# Varying a nanobody against a Bacillaceae Rieske protein

The target was a Rieske domain-containing protein from Bacillaceae: MSEMKKLGNIKDLIEGELFTYFVDNSSIAVTKIGESVFAIENLCSHAKCNLDEGLIEEETVVCPCHGAVFDLHTGDPLNPPATKPIKIFQVSISGEELYIKL

The starting nanobody, numbered sequentially along its chain, was: QVQLQESGGGLVQAGGSLRLTCALSERISSFKRLGWFRQPPGKEREFVASLLVLIDYTHYTDSVKGRFTISRDNAENTLYLQMNSLKTEDTAVYYCAAVGRGYYSGGNQYSYWGQGTQVTVSS

The structures and binding effects described here were computed rather than measured, and may be mistaken.

1. Predicted summary for G to E at position 106: a neutral change. In the starting design, the first baseline, this CDR3 glycine only grazed the target's L7, D12 and Y21. The glutamate found no lasting partner, and binder Y103 slipped off target F22 at no evident cost. The baseline stayed as it was.

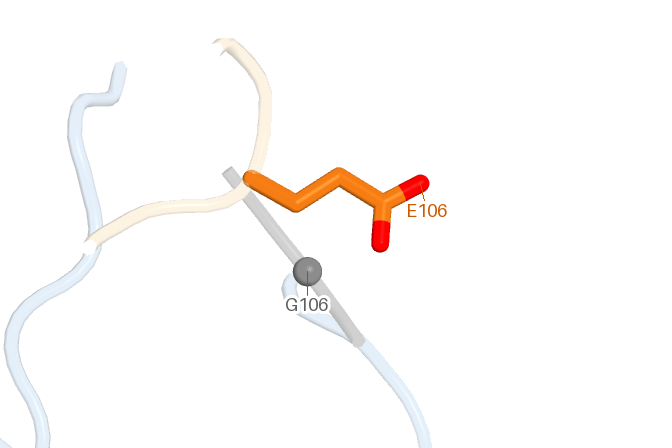
G to E at position 106, with the old binder laid onto the new pose; close-ups show old side chains in gray, new ones in orange and target residues in blue, though none is near enough here. Each close-up shows one of several predicted models, with close polar atoms joined by dashes; a bond that most other predictions lack is treated as absent in the text.

2. Should Y to F at position 110 be made, the prediction ran, recognition of the target would deteriorate. This CDR3 tyrosine lay against the target's I14 and F19 and hydrogen-bonded to its E17. Phenylalanine, lacking the hydroxyl, kept only F19. Binder H59 settled against target E17, but that apparently did not make up for the lost bond and packing, and Y110 stayed.

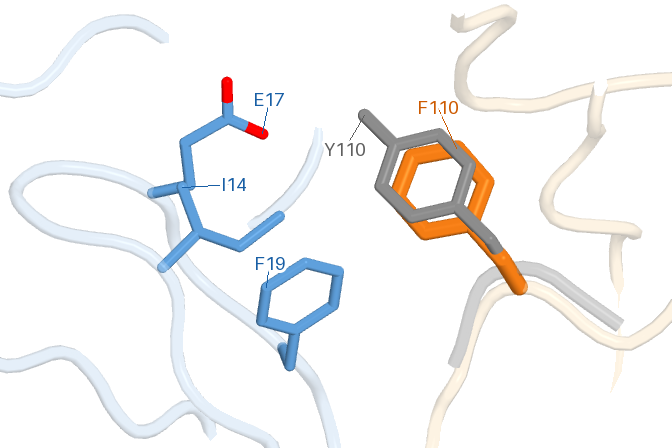
Y to F at position 110, with target I14, E17 and F19.

3. R to E at position 33 with Y to R at position 103 — predicted call: far worse. In CDR1, R33 had formed a salt bridge with target E17 and a hydrogen bond to the backbone of target L18, while Y103 in CDR3 rested on target F22. The variant could not be placed reliably and was dropped. Setting one acid opposite another was a plausible cause, though the two substitutions were not tested separately.

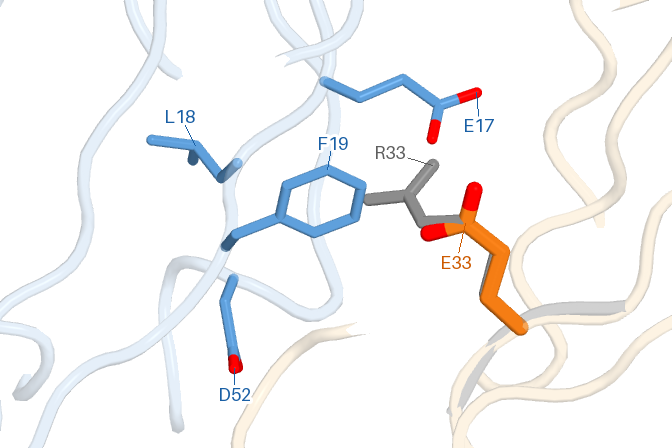
R to E at position 33, laid onto the earlier design's pose, with target E17, L18, F19 and D52.

4. Predicted summary for S to F at position 105 with G to Y at position 106: little change. Neither serine nor phenylalanine at 105 held on to the target, and position 106 traded its faint contacts for a light touch on target T20. Binder G107 and N108 gained backbone hydrogen bonds with the T20 backbone, yet these brought no clear benefit. Neither CDR3 substitution was kept.

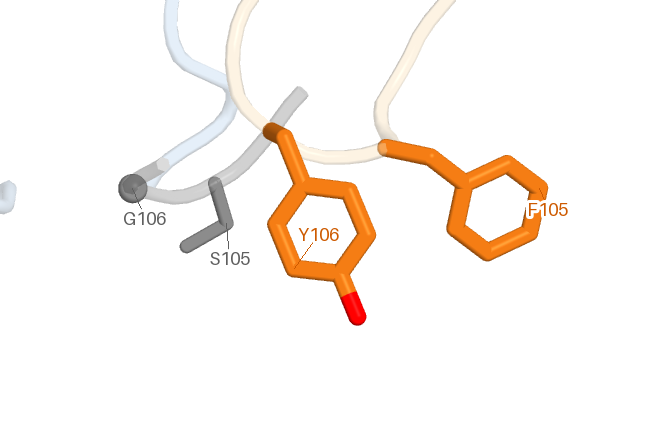
S to F at position 105 and G to Y at position 106, with the old binder laid onto the new pose and no target residue near enough to draw.

5. With K to R at position 32, recognition of the target was expected to deteriorate sharply. The CDR1 lysine had lain against the target's D52 and E53, forming a salt bridge with D52. Arginine preserved the charge but left no trustworthy binding arrangement. Its broader, flat tip may have fitted poorly where the compact amine sat. K32 remained.

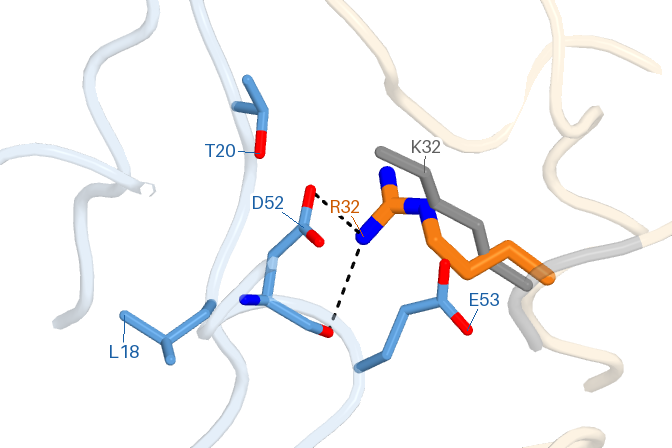
K to R at position 32, with target L18, T20, D52 and E53.

6. S to Y at position 50 — computed call: far worse. This small CDR2 serine hydrogen-bonded to target E17, as did binder H59 and Y110, with binder R33 supplying a salt bridge. The tyrosine variant had no dependable position on the target, probably because so crowded a site had no room for a ring. The baseline kept S50.

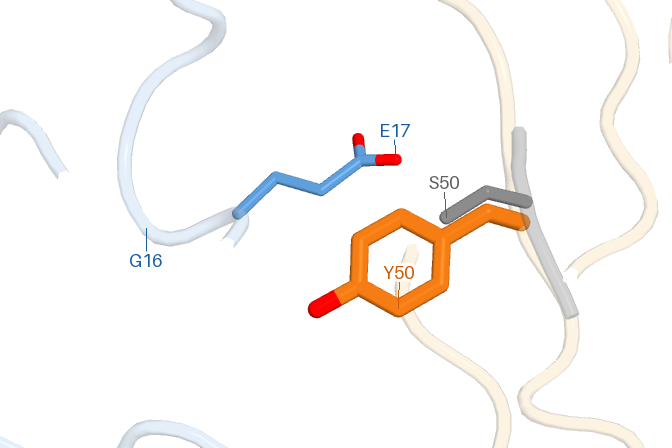
S to Y at position 50, with target G16 and E17.

7. Predicted summary for Y to Q at position 103: a neutral change. The tyrosine had leaned on target F22, whereas glutamine made no consistent contact. That pairing of aromatic rings therefore seemed to contribute little in this baseline. The substitution was not carried forward.

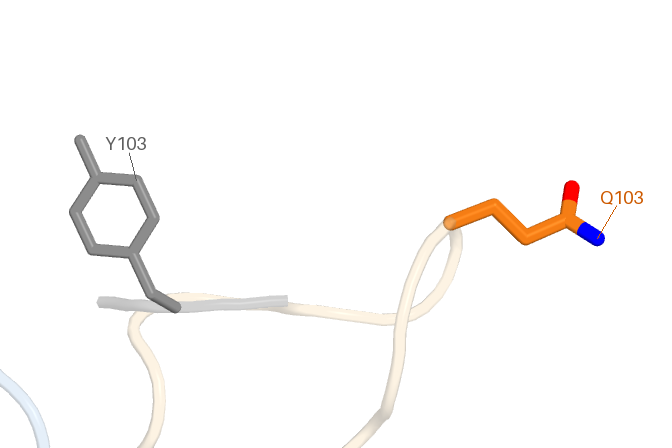
Y to Q at position 103, with the old binder laid onto the new pose and no target residue near enough to draw.

8. Should Y to R at position 57 be made, recognition was predicted to improve. The CDR2 tyrosine had rested against target L55. Arginine preserved that contact and added a salt bridge to target E57. Its long side chain seemed to suit a spot where a hydrophobic residue neighboured an acid, offering carbon to one and positive charge to the other. This variant became the baseline.

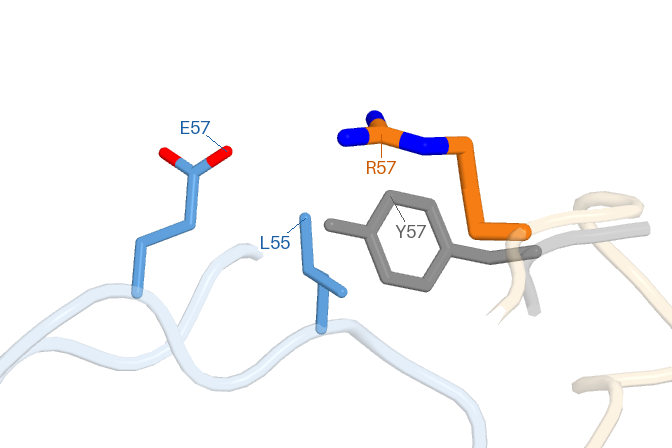
Y to R at position 57, with target L55 and E57.

9. I to M at position 55 with V to I at position 99 — predicted call: better. In CDR2, isoleucine had touched the target's G54 and P64, and the longer, more flexible methionine also reached its L55 and V62. In CDR3, I99 just brushed target F19, where valine had made no stable contact. Binder R33 lost its packing against target E17, as did binder Y110 against target I14. Fuller coverage of the hydrophobic patch may explain the gain, but neither substitution could be credited alone. Both entered the baseline.

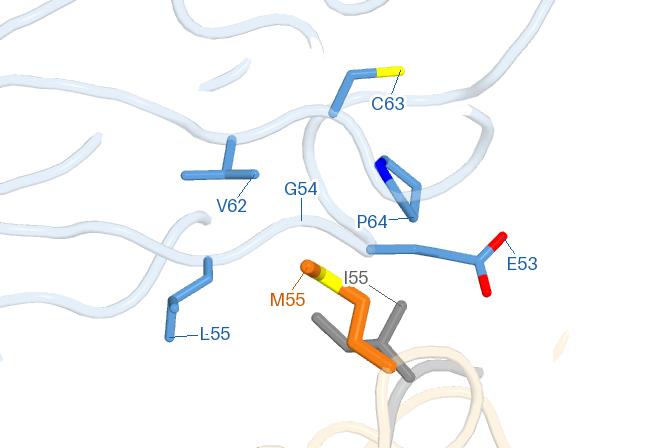
I to M at position 55, with target residues including G54, L55, V62 and P64.

10. Computed summary for Y to T at position 103: no real change. The short threonine gave up the tyrosine's contact with target F22 and found no replacement. As with glutamine, the loss seemed to matter little, and the baseline was left alone.

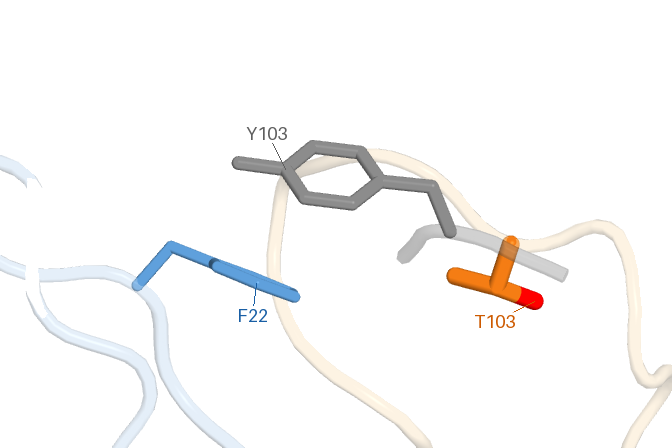
Y to T at position 103, with target F22.

11. With Y to F at position 103, recognition was expected to continue unaltered. Although phenylalanine retained the ring, it too failed to stay against target F22. Polar and aromatic replacements had now fared alike, suggesting that this contact was dispensable. The baseline retained Y103.

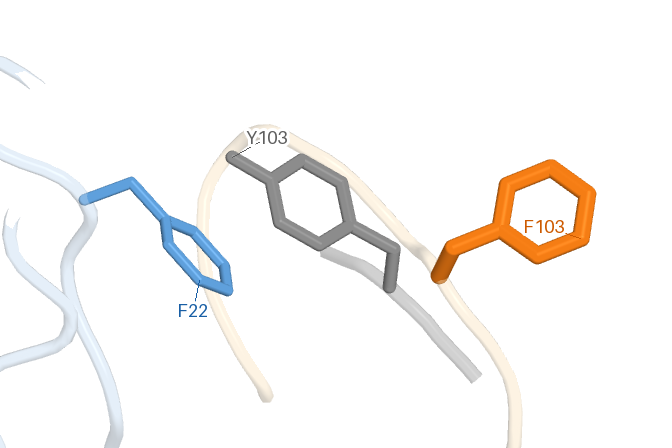
Y to F at position 103, with target F22.

12. R to Y at position 57 — predicted call: worse. The restored tyrosine still lay against target L55, but the salt bridge to target E57 disappeared, and binder H59 lost its packing against target G16 and E17. The reversal supported the idea that positive charge helped here, and R57 stayed.

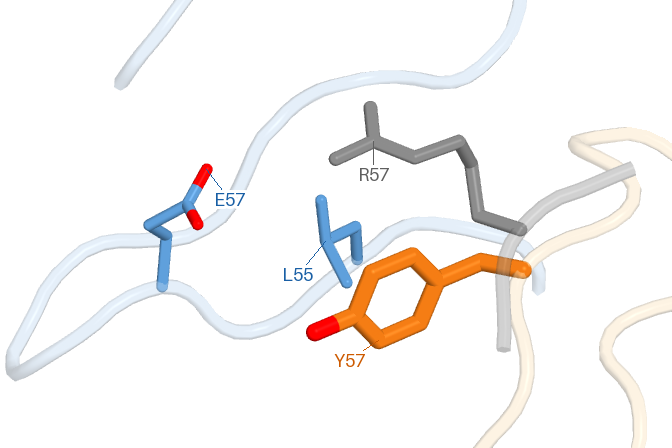
R to Y at position 57, with target L55 and E57.

13. Predicted summary for R to G at position 33: a large setback. In this baseline, the arginine paired with target E17 and hydrogen-bonded to the backbones of target L18 and D52. Glycine had no side chain to offer, and no convincing complex emerged. Removing the arginine was enough even without a charge reversal, which pointed to R33 as an anchor. It was retained.

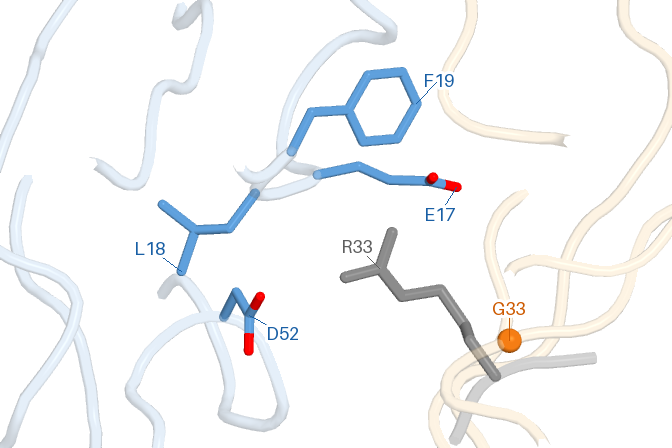
R to G at position 33, with target E17, L18, F19 and D52.

14. Should H to T at position 59 and G to F at position 107 be made together, recognition was predicted to deteriorate greatly. In CDR2, H59 had lain against the target's G16 and E17, hydrogen-bonding to E17 and the E15 backbone; threonine only skimmed E15 and E17. In CDR3, F107 lost the glycine's slight touch on target Y21. Binder R33 and L52 gained some packing, but R33 lost its bond to target L18, and binder F47 and M55 each lost a contact. The weakened hold around target E17 was a likely cause, although the bulky F107 could also have contributed. Both substitutions were discarded.

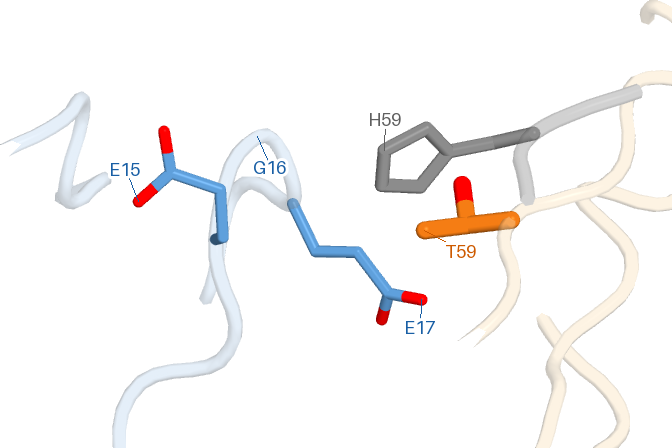
H to T at position 59, with target E15, G16 and E17.

15. R to I at position 101 with Y to K at position 110 — computed call: far worse. In CDR3, R101 had formed a salt bridge with target E53, while Y110 bonded to target E17 and rested on target F19. The variant could not be positioned with any certainty. Losing the charge at 101, the ring and hydroxyl at 110, or both could have been responsible. The baseline stood.

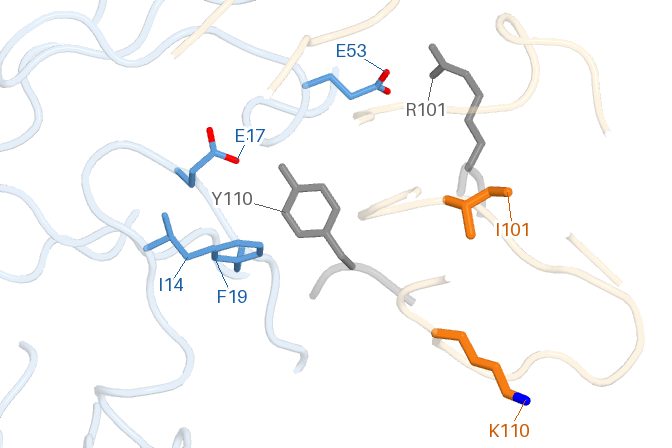
R to I at position 101 and Y to K at position 110, laid onto the earlier design's pose, with target I14, E17, F19 and E53.

16. Predicted summary for Y to R at position 104: an improvement. This CDR3 tyrosine had scarcely reached target F22, and arginine had no steady partner, so its own contacts did not explain the result. Next door, however, binder Y103 gained packing against target T20 and hydrogen bonds to target N42 and N50. The loop may have settled differently, or the added positive charge may have suited the acidic target. The substitution was kept.

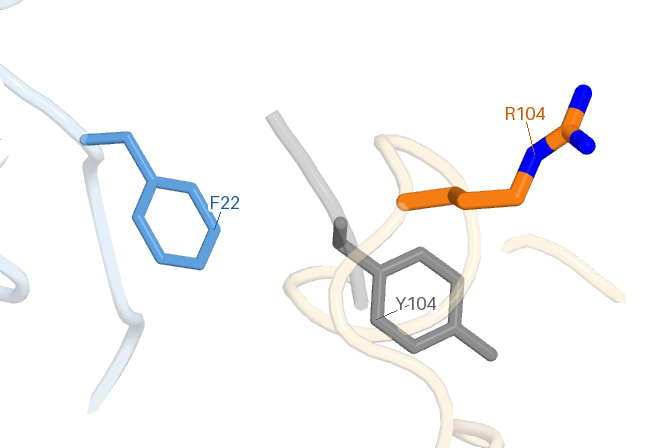
Y to R at position 104, with target F22.

The best design combined I to M at position 55, Y to R at position 57, V to I at position 99 and Y to R at position 104. It was predicted to be far better than the start, with a confidently modelled interface: QVQLQESGGGLVQAGGSLRLTCALSERISSFKRLGWFRQPPGKEREFVASLLVLMDRTHYTDSVKGRFTISRDNAENTLYLQMNSLKTEDTAVYYCAAIGRGYRSGGNQYSYWGQGTQVTVSS

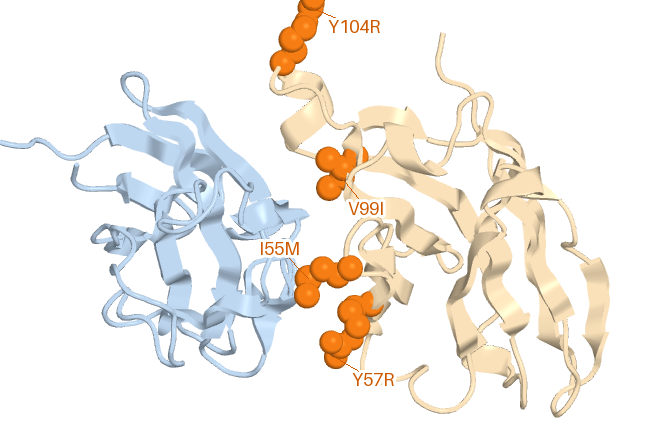
The final complex, with the target in pale blue, the binder in pale orange and side chains that differ from the start as orange spheres.

For this target, the predictions favored a binder that surrounded target E17 with an arginine at 33, a small serine at 50, a histidine at 59 and a tyrosine, hydroxyl included, at 110. They also favored positive charges facing the other acids: binder K32 at target D52, binder R101 at target E53 and binder R57 at target E57. The evidence for H59 and R101 was less direct, since each changed only alongside another residue.

Hydrophobic contacts completed the favored interface, with binder M55 across the target's L55, V62 and P64, binder I99 on target F19, and framework F37 and F47 on target I14. Binder positions 103 to 106 offered the most freedom, and arginine was preferred to tyrosine at 104, though Y103 was not retested once it had gained its new bonds. The predictions argued against removing R33, crowding position 50, stripping the hydroxyl from Y110, or assuming that arginine could stand in for K32.